# Designing a nanobody against a Bradyrhizobium methyltransferase

Target, a class I SAM-dependent methyltransferase from Bradyrhizobium diazoefficiens: MTCAGKRKRERSWRIEYRAPADARATGLPAGSIDCAVSVETLEHIPKSDIAAIFKELRRIMRPDGLVLMQIDYGDHFKGFDPSISSFNFLTYSEGDWAPFQSRFQYVNRLRHSEYLQLFREAGFELLSDQPDRRPPEQDILRRLAPCFRGFSEEDLFTLGSLIVGRPADLPGSN

Starting nanobody: QVQLVESGGGLVQAEGSLRLSCLVSGDAFLSYPMGWYRQAPGKQREFVARIRSLDDKKYADSVRGRFTISKDNSKKTLYLQMGSLQPEDTAVYYCRLLYYEDYWGQGTQVTVSS

This is the structural model for those sequences.
């Protein structure tokens, strides 16, 4: 997760690099950043840590700030075996999926709707959502693991999304 | 924990003015949109105004042009300047901050006499 703030100088902006850094606990002041950008990163992070990251992002973001997130929902093993579906990992139970995970190759299997729920629960609202929806694959549906049976076909076969959000408004203000 | 403390209410004649203040403890003030709501006797709590930034304010139709919302980040204080007050503006006024939890002040009474 990349966090950026704007410094007031003669130039319009300035880049600072910080490493090592923990997006769950940035050390940045509350309300100090204008914009956050995340590109193909969140799919490599456990769900509970994503929730913590969104809460920290919400704390440091100005009330009129923006979040841009690009997330990949596909099975990364397709890069090693092109013959499998980009959704092949939806056919593994949690127990069968666990051996594929390591500290160096962790990929969660969260669906688009789950990211949106975590984002909203952290106090953000959507300005734009551009999911990459793909046709349903009957072979995957036939072999779908039980833990995915509660998702719609549309959600199951979303390959990624570009999401733009901001801090949620107060209820009744529209 | 976040605490919100309103002040500045009171009794005022019609066409008069009041300024409400809401002092906010903690840094959530800097990160979250804030607003004012009110509840008249026997009525539901209703939206009055909210602010995200100097250039992003919203008002209920009933108060637009008469009320001004503002904030002072250095004092962590939200304001509501109320002008041209009418008896219909009589209510308990609450400041609100929606963080992960819904935070409300205890309210300040505004009474507008005719």
């Amino acid at each position: 997760m990349t966090c950026a703030g704007k410094r007031k100088r003669e130039r319009s902006w300035r880049i600072e690099y910080r490493a090592p850094a923990d997006a769950r606990a940035t050390g940045l002041p509350a309300g100090s950043i204008d914009c956050a950008v995340s590109v193909e990163t969140l799919e490599h992070i456990p769900k509970s840590d994503i929730a913590a990251i969104f809460k920290e992002l919400r704390r440091i973001m100005r009330p009129d700030g923006l979040v841009l997130m690009q997330i990949d929902y596909g099975d990364h093993f397709k890069g090693f075996d092109p013959s499998i579906s980009s959704f092949n990992f939806l056919t593994y139970s949690e127990g069968d999926w666990a051996p594929f995970q390591s500290r160096f190759q962790y990929v969660n299997r969260l669906r688009h709707s789950e990211y949106l729920q975590l984002f909203r629960e952290a106090g953000f609202e959507l300005l734009s959502d551009q999911p990459d929806r793909r046709p349903p694959e009957q072979d995957i549906l036939r072999r779908l693991a039980p833990c995915f049976r509660g998702f719609s076909e549309e959600d199951l076969f979303t390959l990624g999304s570009l999401i733009v959000g901001r801090p949620a408004d107060l209820p009744g203000s529209n | 924990q976040v605490q919100l403390v309103e002040s500045g209410g009171g009794l005022v004649q019609a066409e008069g003015s009041l300024r409400l203040s809401c002092l906010v403890s903690g840094d959530a003030f800097l990160s979250y949109p804030m607003g004012w709501y009110r509840q008249a006797p026997g009525k539901q709590r209703e939206f009055v105004a909210r602010i995200r930034s100097l250039d992003d304010k919203k008002y209920a139709d009933s108060v637009r042009g008469r009320f001004t919302i503002s904030k002072d980040n250095s004092k962590k204080t939200l304001y509501l300047q109320m002008g041209s007050l009418q008896p219909e503006d009589t209510a308990v006024y609450y400041c609100r901050l929606l963080y992960y939890e819904d935070y409300w002040g205890q309210g300040t009474q505004v009474t507008v006499s005719s």

The site spans the target's Ala30–Gly31 loop, helical Lys55, Arg58, Arg59 and Ala122, the Met61–Asp64 loop, Glu125, and the tail from Arg166 onward. All structures and binding outcomes here are computed, not measured. Changes are always to the nanobody, and numbering is sequential along each chain rather than by an antibody scheme.

## 1. Positions 30 and 33

In CDR1, Leu30 rests on target Ala30, and Pro33 on target Pro63. How do phenylalanine in place of Leu30 and valine in place of Pro33 change affinity?

Prediction: They probably raise it greatly, making this the running best. Phe30 only grazes the target, while Val33 keeps the Pro63 contact. The nanobody's Tyr37, Arg96 and Leu98 gain packing on target Leu170, which may explain the rise, but neither change can be credited alone.

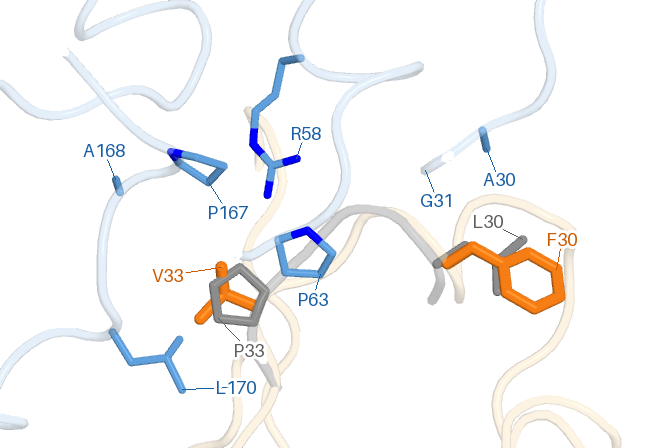
Phe30 and Val33 with target Ala30, Pro63 and Leu170; close-ups show old side chains gray, new ones orange and target residues blue. Here and below, any dashes link polar atoms that lie close in one sampled model; only those that persist from model to model count as bonds in the text.

## 2. Position 100

Tyr100 in CDR3 lies against target Lys55 and Ala122. Does glutamine in place of Tyr100 improve binding?

Prediction: Yes, and it joins the running best. Gln100 merely brushes Lys55 in this model, so its contacts do not explain the gain.

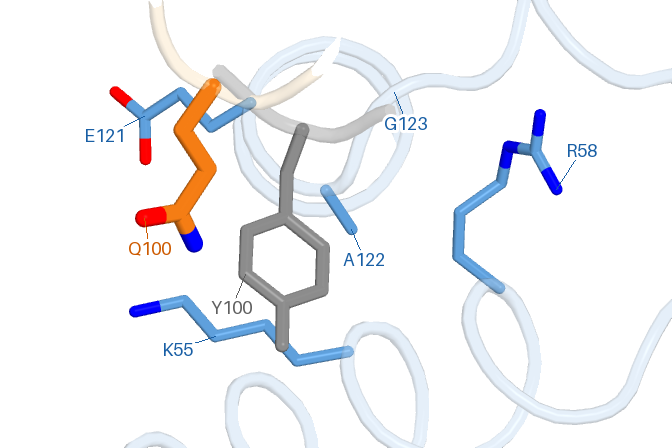
Glutamine replacing Tyr100, with target Lys55 and Ala122.

## 3. Position 33

As now modelled, Val33 leans on target Leu170. Does leucine in place of Val33 help or hurt?

Prediction: It hurts, so valine stays. Leu33 touches more of the target (Pro63, Asp169 and Leu170), but the longer side chain may crowd a space that suits valine.

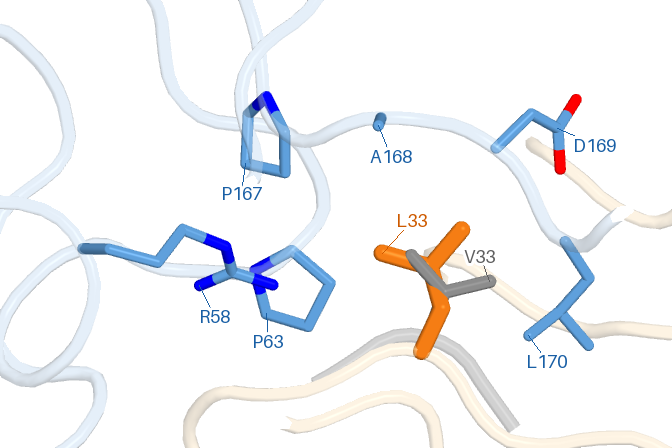
Leucine replacing Val33, with target Pro63, Asp169 and Leu170.

## 4. Position 55

Asp55 in CDR2 has no lasting contact with the target. Is there any binding penalty from asparagine in place of Asp55?

Prediction: None, and no bonus either, so aspartate stays. Asn55 finds no steady partner, which is probably why the charge matters little.

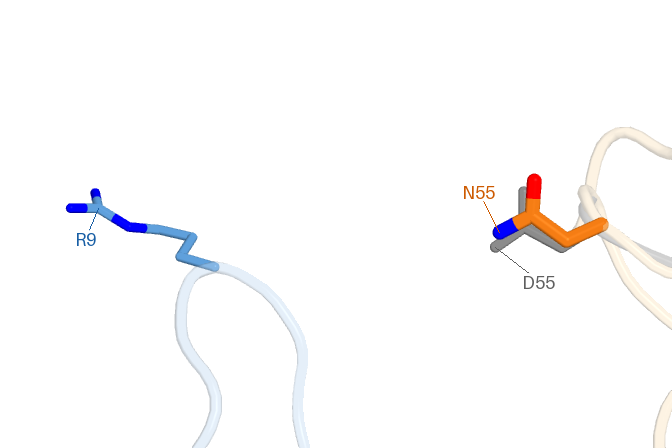
Asparagine replacing Asp55, with target Arg9.

## 5. Position 30

Phe30 skims target Ala30, Gly31, Arg62 and Pro63. In what direction, if any, would serine in place of Phe30 move binding?

Prediction: Upward, and this becomes the running best. Ser30 touches the target just as lightly, but the nanobody's Val33, Tyr99 and Gln100 gain packing on target Pro63, Arg58 and Ala122, respectively. Shedding a poorly buried ring may let the loops settle, although nanobody Ser31 loses two hydrogen bonds.

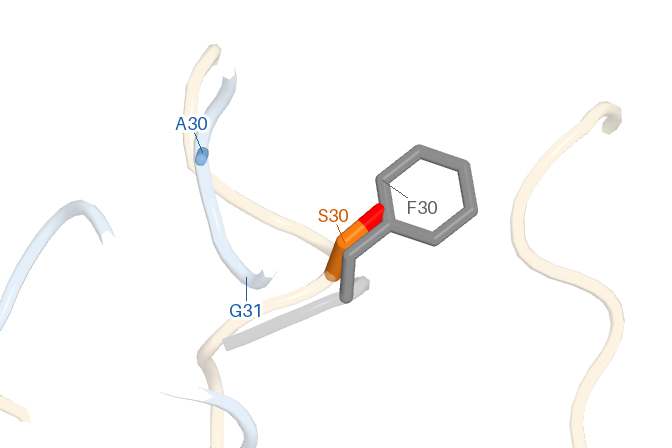
Serine replacing Phe30, with target Ala30 and Gly31.

## 6. Positions 31 and 50

Ser31 hydrogen-bonds through its backbone to target Arg58. Arg50 in CDR2 forms a salt bridge with target Asp169 and touches Leu170. How do asparagine in place of Ser31 and lysine in place of Arg50 change affinity?

Prediction: They probably lower it, and both are dropped. Asn31 adds hydrogen bonds to the target backbone and Lys50 keeps the salt bridge. However, nanobody Val33 leaves target Pro63, and nanobody Ser53 loses its hydrogen bond to target Asp64. Either change could be responsible.

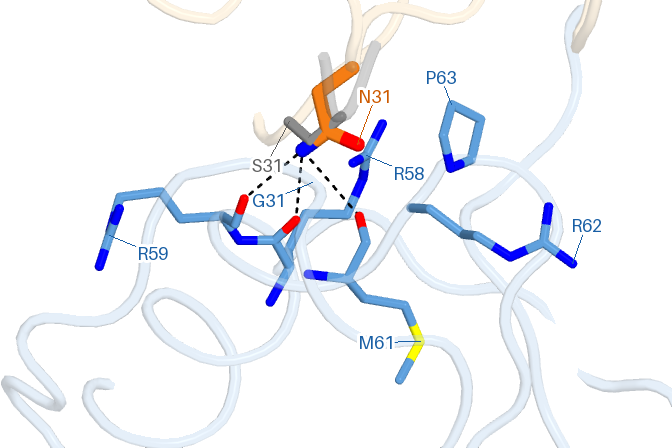
Asparagine replacing Ser31, with target Arg58, Arg59 and Met61.

## 7. Positions 96 and 100

Arg96 in CDR3 lies on target Leu170 and Pro171. Gln100 now touches target Lys55 and Ala122 and hydrogen-bonds to the Lys55 backbone. Do lysine in place of Arg96 and glutamate in place of Gln100 improve binding?

Prediction: No, they make it worse, and neither is kept. Lys96 preserves the packing, while Glu100 loses Ala122 and the hydrogen bond. Glutamate cannot donate to a backbone carbonyl, a plausible but unisolated cause.

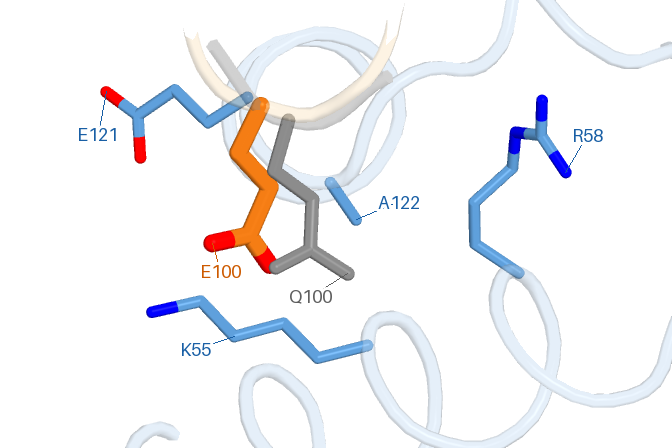
Glutamate replacing Gln100, with target Lys55, Glu121 and Ala122.

## 8. Positions 30 and 33

Ser30 grazes target Ala30, Gly31 and Pro63, and Val33 sits on Pro63. Do leucine in place of Ser30 and serine in place of Val33 help or hurt?

Prediction: They hurt badly and are discarded. Leu30 makes only glancing contact, Ser33 touches target Leu170 instead of Pro63, and nanobody Arg52 also loses packing on Pro63. Uncovering that nonpolar ring may be costly, though the two changes cannot be separated.

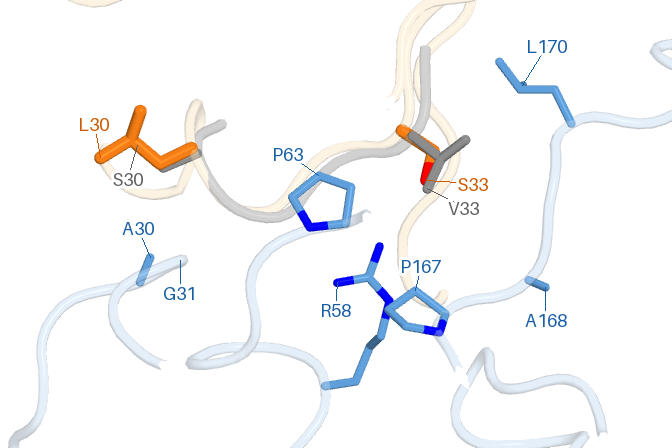
Leu30 and Ser33, with target Ala30, Pro63 and Leu170.

## 9. Positions 30 and 52

Ser30 sits at the interface's edge. Arg52 in CDR2 forms salt bridges with target Glu125 and Asp169 and hydrogen-bonds to the backbones of Pro63 and Pro167. Is there any binding penalty from threonine in place of both Ser30 and Arg52?

Prediction: Yes, a large one, and the running best stands. The nanobody has no reliable modelled placement. Short, uncharged threonine cannot reproduce arginine's network, making position 52 the likelier cause.

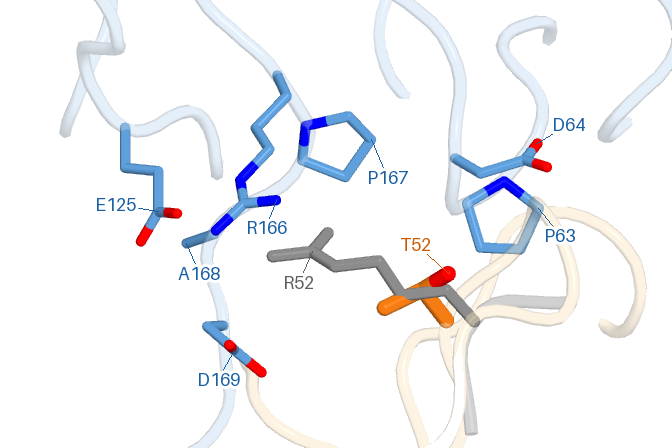
Threonine replacing Arg52, overlaid on the earlier pose, with target Glu125 and Asp169.

## 10. Positions 31 and 99

Ser31 bonds to target Arg58, and Tyr99 in CDR3 rests on target Arg58 and Arg59. In what direction, if any, would arginine in place of both Ser31 and Tyr99 move binding?

Prediction: Sharply downward, so neither is kept. The model cannot place the nanobody with confidence. Two new positive charges facing target arginines suggest repulsion, though each one's share is unknown.

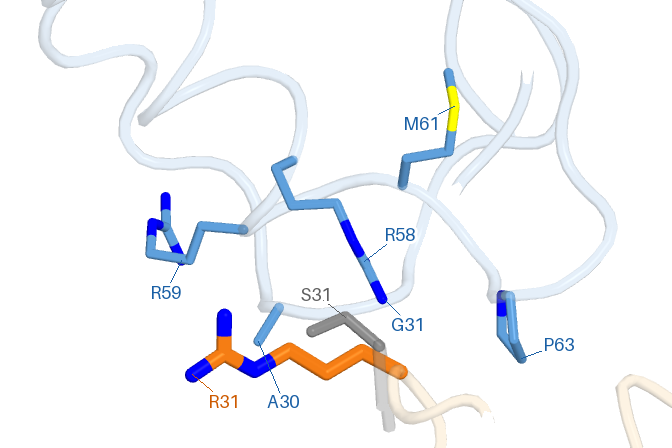
Arginine replacing Ser31, with target Arg58 and Arg59.

## 11. Positions 31 and 100

Ser31 and Gln100 hydrogen-bond to target Arg58 and Lys55, respectively. How do glycine in place of Ser31 and tyrosine in place of Gln100 change affinity?

Prediction: They probably lower it, and both are dropped. Gly31 retains the backbone bond, but Tyr100 touches only target Ala122. This agrees with design 2's preference for glutamine, though glycine's flexibility could contribute.

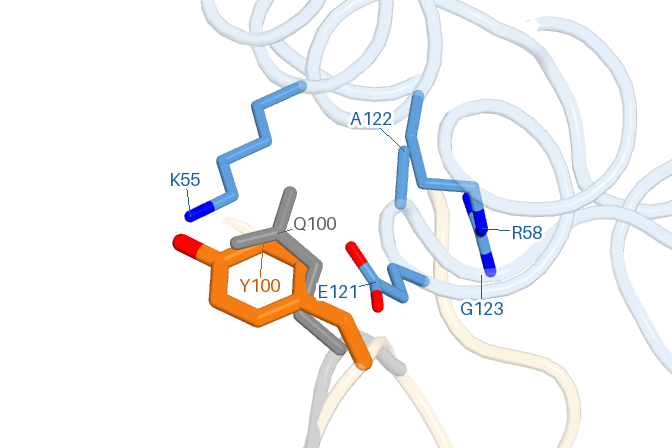
Tyrosine replacing Gln100, with target Lys55 and Ala122.

## 12. Position 96

Arg96 lies across target Leu170 and Pro171. Does methionine in place of Arg96 improve binding?

Prediction: No, it is roughly neutral, and arginine stays. Met96 covers the same pair, suggesting that a long carbon chain matters more here than charge.

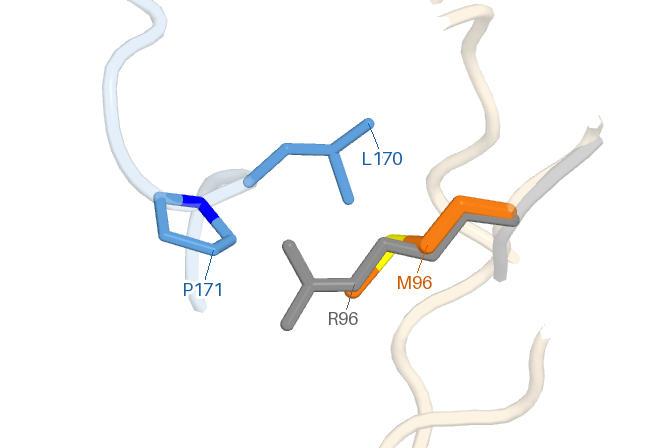
Methionine replacing Arg96, with target Leu170 and Pro171.

## 13. Positions 52 and 53

Arg52 bridges target Glu125 and Asp169, while Ser53 hydrogen-bonds to target Asp64. Do glutamine in place of Arg52 and tyrosine in place of Ser53 help or hurt?

Prediction: They hurt severely and are not kept. No dependable pose emerges. Glutamine cannot form salt bridges and tyrosine may crowd Asp64, but this pair cannot apportion the loss.

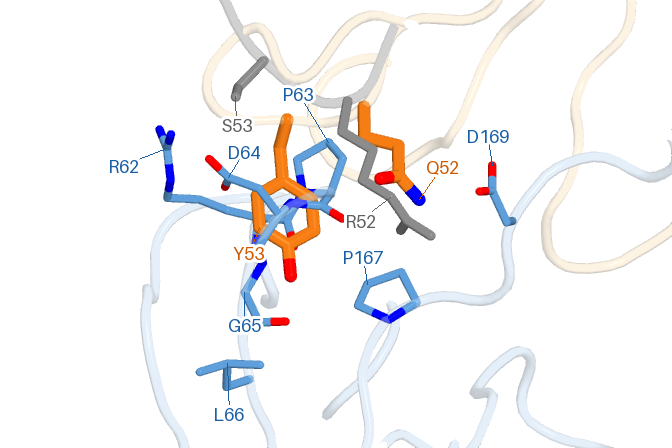
Gln52 and Tyr53, overlaid on the earlier pose, with target Pro63, Asp64 and Asp169.

## 14. Position 52

Besides its polar bonds, Arg52 presses against target Pro63, Asp64, Arg166 and Asp169. Is there any binding penalty from glutamine in place of Arg52 alone?

Prediction: Yes, a heavy one, so arginine stays. The placement is again uncertain, even with Ser53 intact. Hydrogen-bonding ability apparently cannot replace arginine's reach and charge.

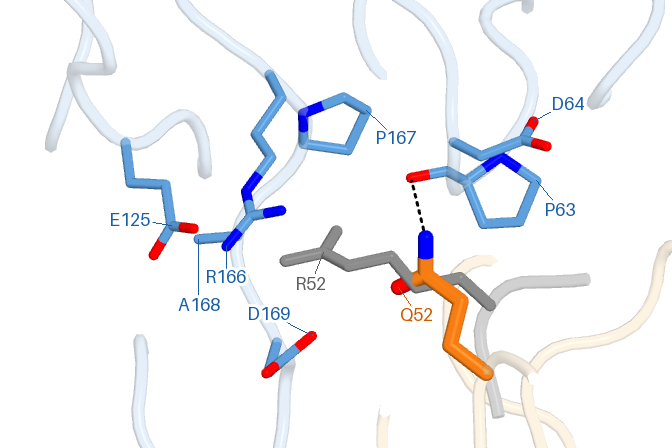
Glutamine replacing Arg52, with target Pro63, Glu125 and Asp169.

## 15. Position 98

Leu98 in CDR3 lightly touches target Arg58 and Ala168 through Pro171. In what direction, if any, would lysine in place of Leu98 move binding?

Prediction: It stays about level, and leucine is retained. Lys98 packs on Ala168 and bonds through its backbone to Arg58, but forms no salt bridge. This loosely engaged position seems tolerant.

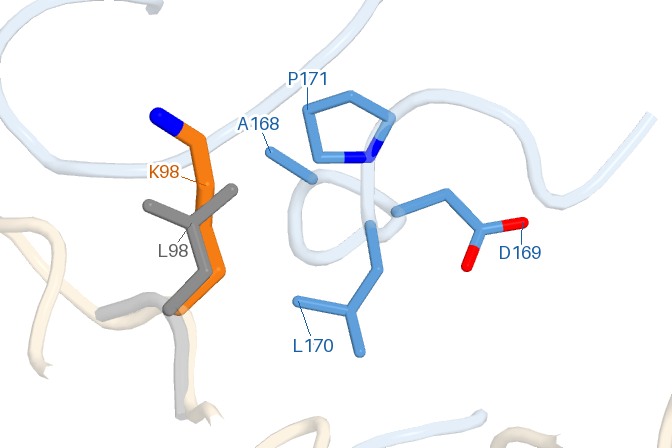
Lysine replacing Leu98, with target Ala168 and Asp169.

## 16. Position 50

Arg50 pairs with target Asp169 and touches Leu170, close to the like-charged target Arg166. How does histidine in place of Arg50 change affinity?

Prediction: It probably lowers it greatly, so arginine stays. His50 touches target Asp169, Leu170 and Ser173 without a salt bridge, and nanobody Arg52 loses packing on Asp169. Histidine is likely too short and too weakly charged.

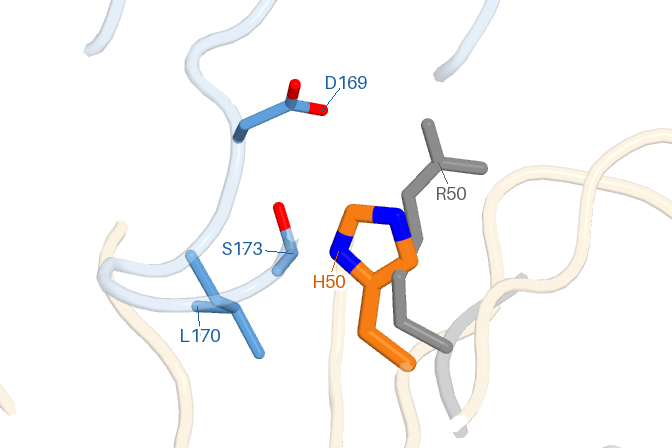
Histidine replacing Arg50, with target Asp169, Leu170 and Ser173.

## What the predictions favor

Design 5 is the overall best, carrying Ser30, Val33 and Gln100. It is predicted to bind far better than the start, with a confidently modelled interface.

Final nanobody: QVQLVESGGGLVQAEGSLRLSCLVSGDAFSSYVMGWYRQAPGKQREFVARIRSLDDKKYADSVRGRFTISKDNSKKTLYLQMGSLQPEDTAVYYCRLLYQEDYWGQGTQVTVSS

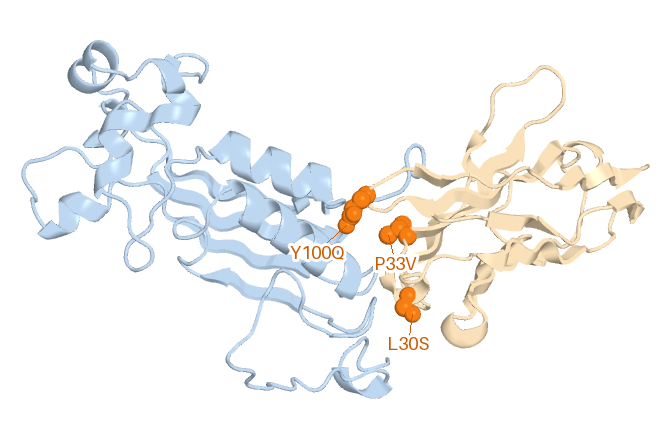
The final complex, target pale blue and nanobody pale orange, with side chains that differ from the start as orange spheres.

Above all, the predictions favor long, positive side chains facing target Asp169 and Glu125: arginine at nanobody positions 50 and 52, supported by Lys58's salt bridge to Asp169. They also favor a compact nonpolar valine at 33 against target Pro63, a small serine at 30, and glutamine at 100 beside target Lys55.

The nanobody's Tyr37, Phe47 and Arg96 cover the target's tail from Leu170 to Ser173, with methionine serving about equally at 96. Its Ser31 and Tyr99 meet target Arg58, and its Ser53 bonds to target Asp64. Positions 55 and 98 tolerate the one substitution each receives.

The predictions argue against shortening or neutralizing nanobody Arg50 or Arg52, and against extra bulk at 30 or 33. Paired changes also caution against serine at 33, glutamate at 100, and positive charges facing target Arg58 and Arg59.